A phenylalanine stands on one of the target's strands, offering its flat, nonpolar ring to the binder. Around it lies a site made mostly of strands, on a DUF6916 domain-containing protein from Marinomonas mediterranea. Our binder is a 90-residue miniprotein. Every structure and binding outcome here is a computer prediction, not a measurement.

Here is the target: MQGLPTHEQFKSQINQTFTVKLDDEKPPEEMTLSEVTELKEIGGGFSAYSMVFTTPVKDYYLNQGQWTLENSELNEVSLFIVPGGPSADIFNYNVSISFKTEN

And here is the starting binder: RRILRLGSVGSDVVERAAVELVPPGTVVLHLLAREDTPETEDEVYDVQGRLMPLIYDEFGPEPQYATVVDPPEIYPYVRDDPVVKELERQ

The predicted pose of the binder on its target:
Amino acid sequence: MQGLPTHEQFKSQINQTFTVKLDDEKPPEEMTLSEVTELKEIGGGFSAYSMVFTTPVKDYYLNQGQWTLENSELNEVSLFIVPGGPSADIFNYNVSISFKTEN
Amino acid sequence: RRILRLGSVGSDVVERAAVELVPPGTVVLHLLAREDTPETEDEVYDVQGRLMPLIYDEFGPEPQYATVVDPPEIYPYVRDDPVVKELERQ
């Protein structure tokens, strides 16, 4: 699958809600896409960028791993998400994407 | 769970690296860094730029590629992850 939204598509959804699919027994987790960095050329014909998703601080967080998120504009997105910890009253999740810059 | 250890990567900032194959089609580069700050950011990206072509040559264009940088301040949130534990083993 070509599979992820583009950098521009993610940028279009800054401050928008993504809902994480959890197990059947748990309510969905809502995250805000709070940051999408600019593209960085990292060498070897590759580019990278990072994103931050945030929630309010809670007594639980999502473990590092592959999660499926839904967003009304981008639909279903599968991302490897890393819990980054709290800043004040928000909890941060980091996503870093690398891709080949050439077609 | 498949983990391919890369070991030392010729960096003072990034101590070790591993590649994790995450079904159905994600390849994750894990970098154990002693810090991830504005002062070290360029070196962390340089490590990625050196490793990604090798990883891409191995796995091709189909996978999604992600990178995880594990600086000490987020370690408590990921320390039980099997890949992070594998990176800590020497």

That ring is the target's Phe80. Changes are always made in the binder, and the partners they touch belong to the target. Each candidate is built on, and compared with, the best design so far, which we call the baseline.

We begin in the binder's first helix with tyrosine 56 to glutamate. The tyrosine rests against the target's Phe46 and Lys100. The change is predicted to be neutral, so the baseline stays. Glutamate still touches Phe46 and forms a salt bridge with Lys100, perhaps making up in charge attraction what it gives up in ring surface.

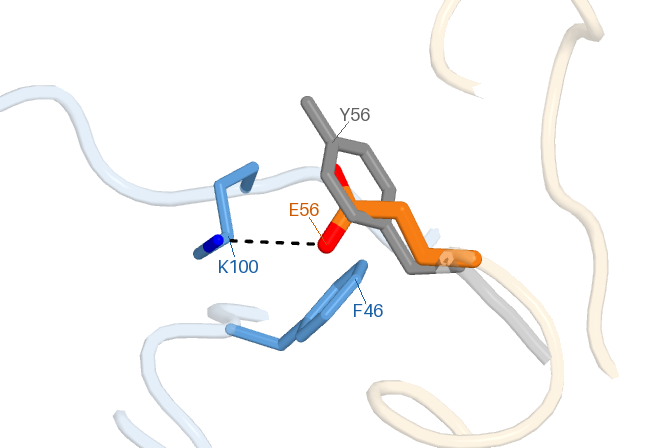
Tyrosine 56 to glutamate beside the target's Phe46 and Lys100, with the old side chain gray, the new one orange and target residues blue. Here and below, any dashes link polar atoms that lie close in one sampled model; the text counts only contacts that most of the models share.

Next come aspartate 42 to alanine and valine 68 to isoleucine. Asp42, in the first helix, pairs with the target's Lys40; Val68, on the fourth strand, lies against Phe80 and Val82. Predicted affinity decreases sharply, and we keep neither change. The model cannot place this binder with confidence. Lost charge or crowding by the larger isoleucine could be responsible.

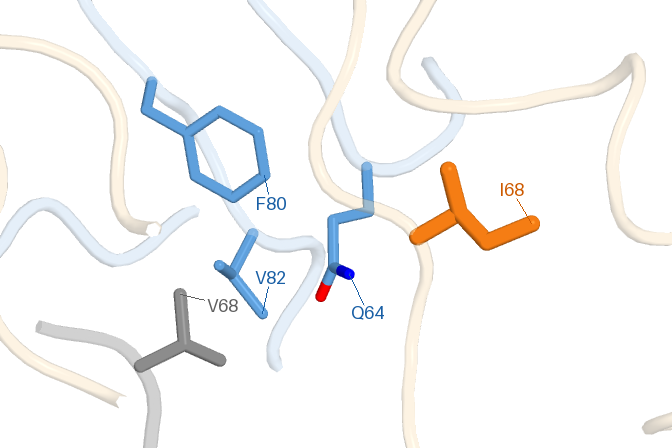
Valine 68 to isoleucine, overlaid on the earlier design's pose, with the target's Gln64, Phe80 and Val82.

Now try tyrosine 56 to tryptophan, again replacing the ring that meets Phe46 and Lys100. Predicted affinity is essentially unchanged, and tyrosine stays. Tryptophan keeps both partners, so there seems to be room for a larger ring but little reward.

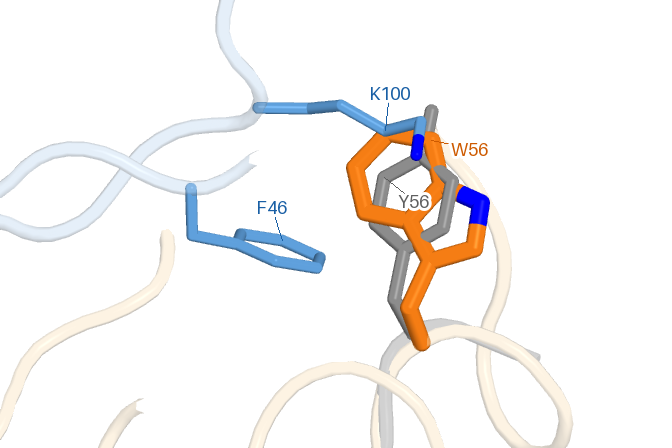
Tyrosine 56 to tryptophan, with the target's Phe46 and Lys100.

Take valine 22 to glycine together with tyrosine 56 to histidine. Val22, on the second strand, touches the target's Gln66 and Phe80, while Tyr56 has its usual partners. This pair is predicted to weaken binding and is dropped. Glycine makes no lasting contact, histidine keeps only Phe46, and the binder's Tyr65 loses its backbone hydrogen bond to Ser98. Either change could contribute, as both remove packing surface.

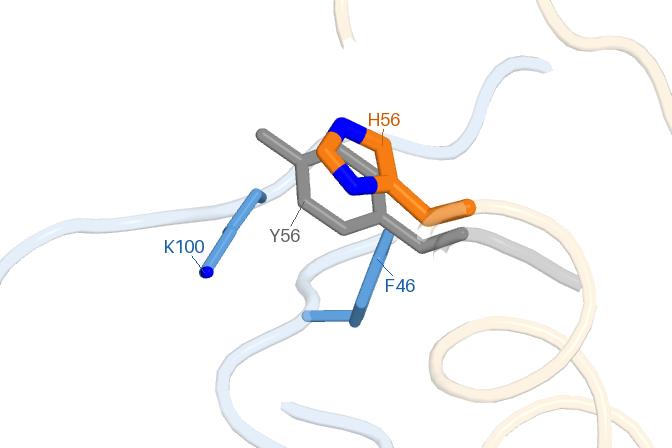
Tyrosine 56 to histidine, with the target's Phe46 and Lys100.

Consider glycine 49 to valine with isoleucine 74 to serine. Gly49, in the first helix, grazes the target's Ile42, Gly43 and Gly44; Ile74, in the second, covers Gly84. The result is a predicted loss, so the baseline holds. Valine and the binder's Gln48 now lean on Ile42, but serine loses touch with the target. The binder's Pro53 also leaves Gly44, and its Tyr77 leaves Tyr61 and Pro83, suggesting that the helices sit less snugly.

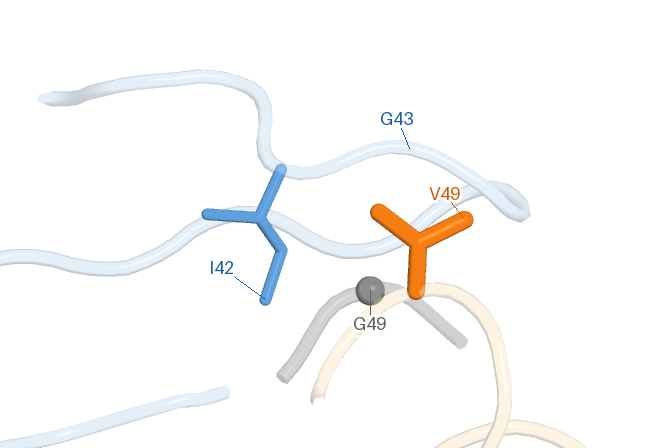
Glycine 49 to valine, with the target's Ile42 and Gly43.

Our next change is glutamine 48 to arginine, in the first helix. The glutamine only brushes the target's Ile42, Ala48 and Ser98. Predicted affinity increases, and this becomes the baseline. Arginine hydrogen-bonds to Ser96 and Ser98, probably because its longer side chain brings donors within reach. The binder's His30 eases off Phe80.

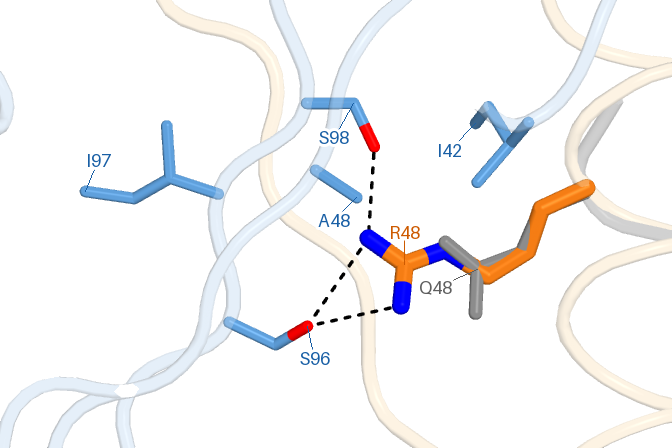
Glutamine 48 to arginine, with the target's Ile42, Ala48, Ser96, Ile97 and Ser98.

Then we have histidine 30 to glutamine and arginine 48 to glutamine. His30, on the third strand, lightly touches the target's Gln64 and Phe80, and Arg48 holds the two serines. The combination is predicted to be deleterious, so Arg48 and His30 remain. Both glutamines merely skim the target. Losing the arginine's hydrogen bonds is a plausible cause, though position 30 may contribute.

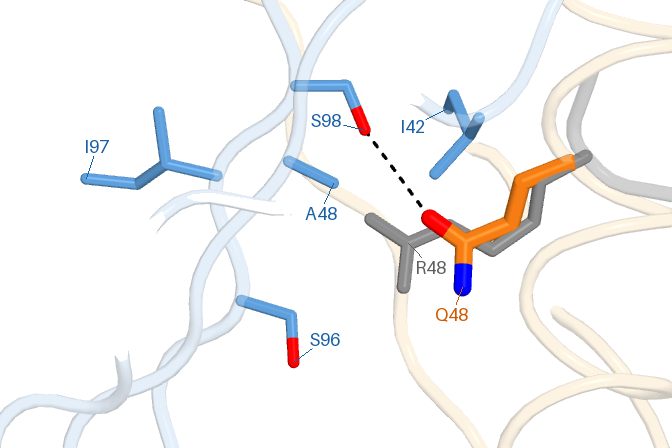
Arginine 48 to glutamine, with the target's Ile42, Ala48, Ser96, Ile97 and Ser98.

On the fourth strand, we try alanine 66 to serine. The alanine makes only glancing contact with Phe80 and Ser96. We see no real predicted gain or loss, and the baseline stands. Serine also grazes Ile97, and the binder's Val22 settles against the target's Gln66, but the added hydroxyl finds no evident partner.

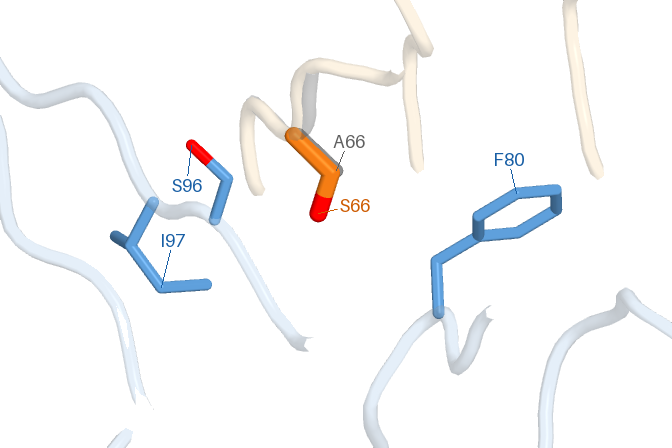
Alanine 66 to serine, with the target's Phe80, Ser96 and Ile97.

Now combine alanine 66 to serine, at that same light contact, with glutamate 88 to leucine. Glu88, in the third helix, has no stable partner on the target. This candidate is predicted to strengthen binding, and both changes carry forward. Ser66 behaves as before, Leu88 stays clear of the target, and the binder's His30 returns to Phe80. Since serine alone was neutral, leucine appears to make the difference, though its contacts do not explain how.

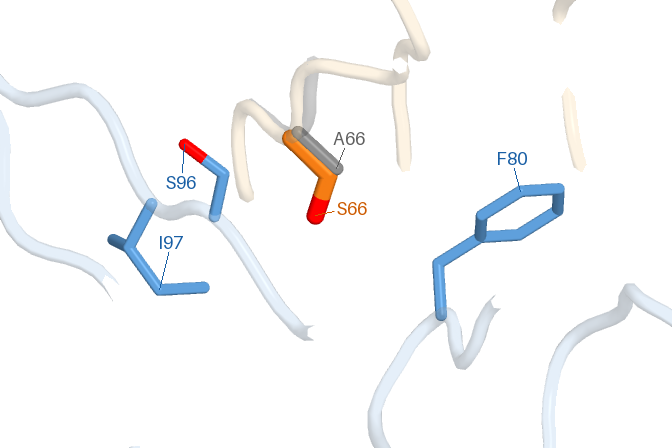
Alanine 66 to serine, with the target's Phe80, Ser96 and Ile97.

Next is aspartate 42 to threonine, at the salt bridge with Lys40. The predicted loss is large, and aspartate stays. Once again the model finds no reliable placement. Both uncharged replacements have now had this result, suggesting that the acid helps to anchor this design or to shape its helix.

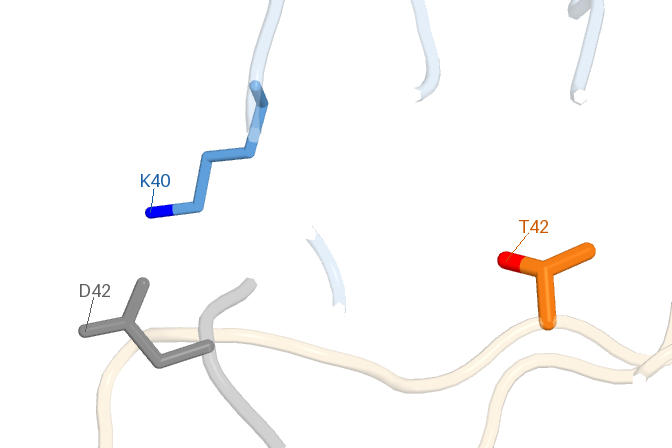
Aspartate 42 to threonine, overlaid on the earlier design's pose, with the target's Lys40.

Consider tyrosine 45 to leucine with aspartate 70 to tyrosine. Tyr45, in the first helix, lies against Lys40 and Ile42; Asp70, on the fourth strand, just reaches the target's Gln64. Together they bring a predicted gain and give us a new baseline. Leucine keeps Ile42, while Tyr70 both rests on that glutamine and hydrogen-bonds to it. The binder's Glu41 takes over the Lys40 salt bridge from Asp42, and its Val68 leaves Phe80. The fuller contact at position 70 is an appealing explanation, but we cannot separate the two changes.

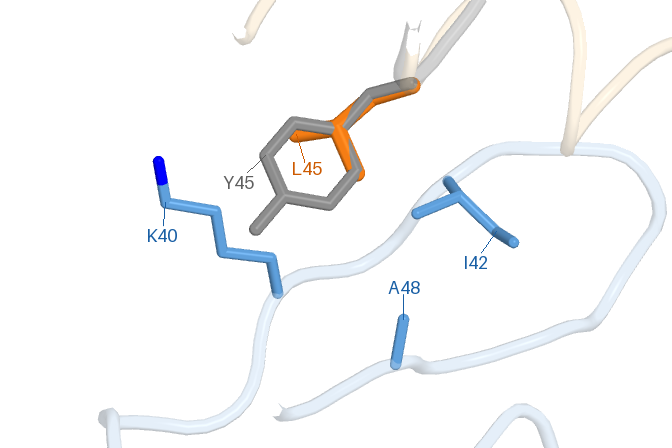
Tyrosine 45 to leucine, with the target's Lys40, Ile42 and Ala48.

Now isoleucine 74 to valine trims the side chain that covers Gly84. This is predicted to weaken binding, so isoleucine stays. Valine hardly reaches the glycine, and although the binder's Tyr77 moves onto it, its Thr26 loses packing against the target's Gln66. Glycine has no side chain to offer, so the binder probably has to supply the reach, which fits the earlier serine too.

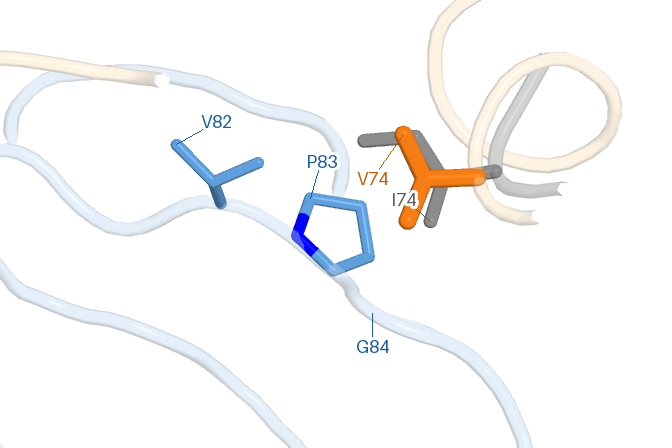
Isoleucine 74 to valine, with the target's Val82, Pro83 and Gly84.

Back in the first helix, we try proline 53 to aspartate. The proline nestles against Gly44 and Phe46. Predicted affinity decreases, and we keep proline. Aspartate scarcely touches either, and the binder's Leu45 comes off Ile42. Despite new backbone hydrogen bonds elsewhere, a charged group seems a poor substitute for a nonpolar ring here.

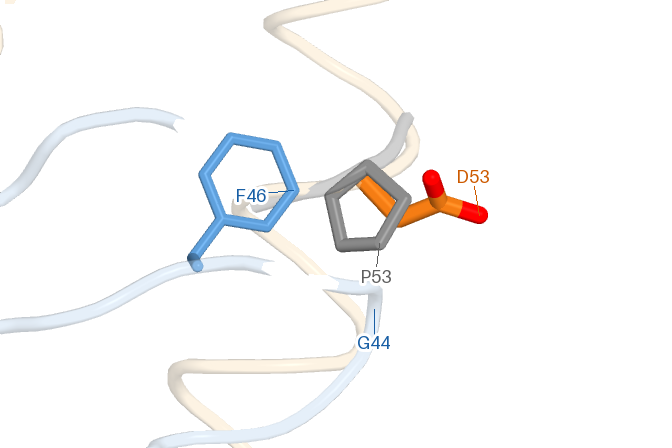
Proline 53 to aspartate, with the target's Gly44 and Phe46.

Take valine 22 to methionine and tyrosine 70 to phenylalanine. Val22 sits on Phe80, and Tyr70 packs and hydrogen-bonds with the target's Gln64. The pair is predicted to be strongly deleterious and is set aside. Both new residues keep their packing partners, but phenylalanine lacks the hydroxyl for that hydrogen bond. This may matter, as may methionine's length; the contacts alone do not account for so large a drop.

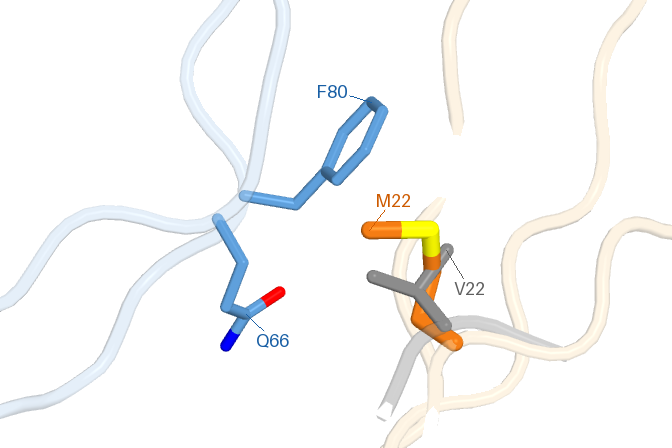
Valine 22 to methionine, with the target's Gln66 and Phe80.

On the fourth strand come glutamine 64 to methionine and tyrosine 65 to methionine. The binder's Gln64 touches Leu4 and hydrogen-bonds to the backbone of Ser78. Tyr65 lies on Ser98 and pairs with it backbone to backbone. Predicted affinity falls steeply, so neither change survives. Met64 touches Leu4, Leu79 and Phe80 but loses the hydrogen bond, while Met65 keeps the Ser98 contacts. Extra nonpolar contact apparently cannot make up for the amide, the aromatic ring, or both.

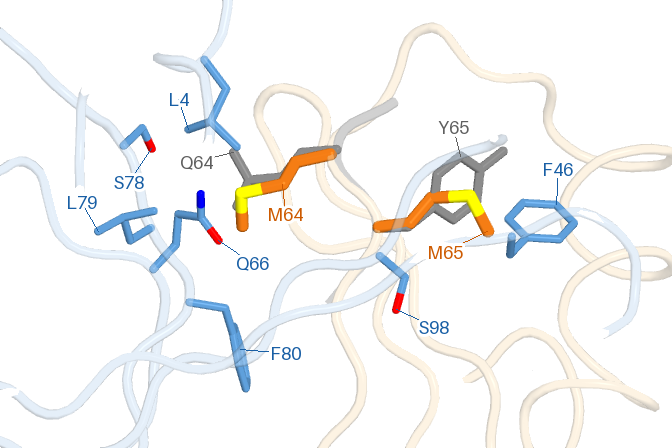
Glutamine 64 to methionine and tyrosine 65 to methionine, with the target's Leu4, Phe46, Gln66, Ser78, Leu79, Phe80 and Ser98.

Next is methionine 52 to arginine, where the first helix meets Phe46 and Ser98. We get a predicted loss, and methionine stays. Arginine keeps only Phe46, and the binder's Glu41 and Leu45 let go of Lys40 and Ile42, although its Arg48 picks up Ile42. A bulky positive group so near Arg48 may unsettle the helix.

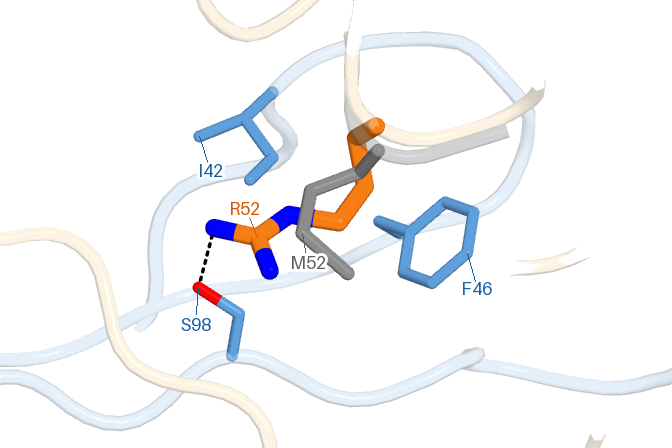
Methionine 52 to arginine, with the target's Ile42, Phe46 and Ser98.

Now pair tyrosine 70 to phenylalanine with aspartate 81 to glutamate. Tyr70 and Asp81, which sits in a loop, both hydrogen-bond to the target's Gln64. Binding is predicted to weaken, leaving the baseline in place. Phenylalanine only grazes the glutamine, and glutamate touches it without a hydrogen bond. That amide seems to prefer well-placed polar partners, though neither change is tested alone.

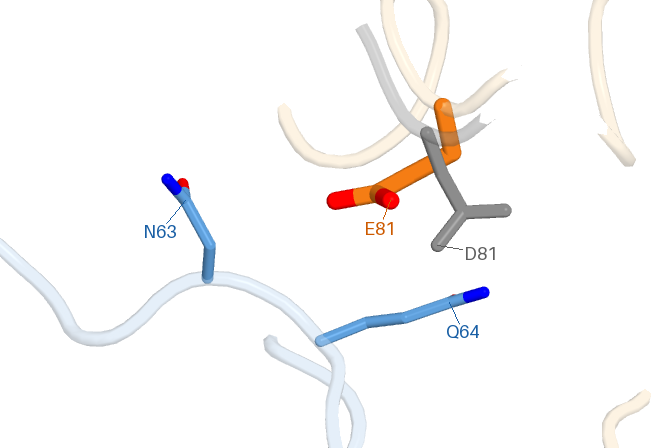
Aspartate 81 to glutamate, with the target's Asn63 and Gln64.

Consider arginine 48 to methionine with threonine 67 to alanine. Arg48 hydrogen-bonds to Ser96 and Ser98, and Thr67, on the fourth strand, pairs with Ser96 through the backbone. The candidate is predicted to be neutral, and the baseline is unchanged. Methionine loses the serines and only brushes Ile42. Alanine keeps a backbone hydrogen bond to Ser96, and the binder's Ser66 adds another, which may compensate. So the arginine appears helpful but replaceable.

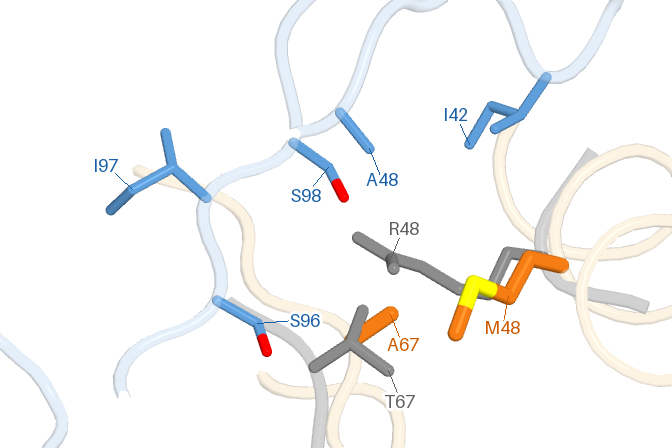
Arginine 48 to methionine and threonine 67 to alanine, with the target's Ile42, Ala48, Ser96, Ile97 and Ser98.

Then come leucine 6 to glutamate, on the first strand, and aspartate 36 to proline, in a loop. Neither original residue has a lasting target contact. Predicted affinity decreases, and both changes are discarded. The replacements also stay off the target, yet contacts shift: the binder's Leu45 leaves Ile42, for example, while its Gly49 gains a backbone hydrogen bond there. An effect on the binder's own fold is possible, but the contacts leave the cause open.

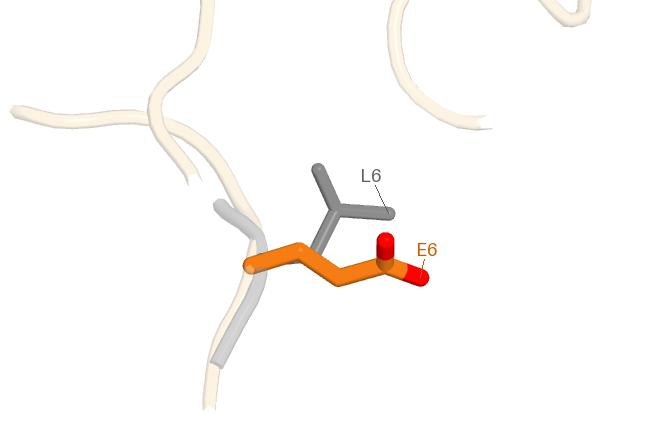
Leucine 6 to glutamate, with no target residue near enough to be drawn.

The best design overall therefore carries Leu45, Arg48, Ser66, Tyr70 and Leu88. It is predicted to bind far more strongly than the start, and the model is confident in its interface.

Here is its sequence: RRILRLGSVGSDVVERAAVELVPPGTVVLHLLAREDTPETEDEVLDVRGRLMPLIYDEFGPEPQYSTVVYPPEIYPYVRDDPVVKELLRQ

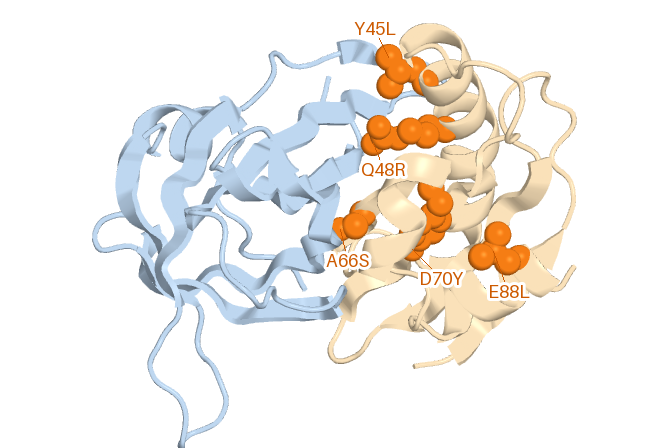
The whole final complex, with the target pale blue, the binder pale orange and side chains that differ from the start as orange spheres.

So what does this target want? The predictions favor a binder strand that pairs with the backbone of Ser96 and Ser98, here through positions 65 and 67, with nonpolar surface gathered around it. The binder's Val22, Val28 and His30 cover Phe80, its Met52 and Pro53 cover Phe46, and its Leu45 meets Ile42. Isoleucine at 74 reaches Gly84, while the binder's Tyr77 spreads over Tyr61, Pro83, Gly85, Pro86 and Phe91.

Among polar contacts, the predictions favor an acid facing Lys40, tyrosine at 70 and aspartate at 81 for the target's Gln64, and the binder's own Gln64 for the Ser78 backbone. Arginine at 48 is a useful, though not essential, partner for Ser96 and Ser98. Position 56 is forgiving, accepting tyrosine, tryptophan or glutamate.

They argue against removing the acid at 42, shortening 74, or putting charge at 52 or 53. Less certainly, since those changes came in pairs, they disfavor trading the hydrogen bonds at 64 and 70 for nonpolar contact. And positions away from the interface deserve care, because they too can shift predicted affinity.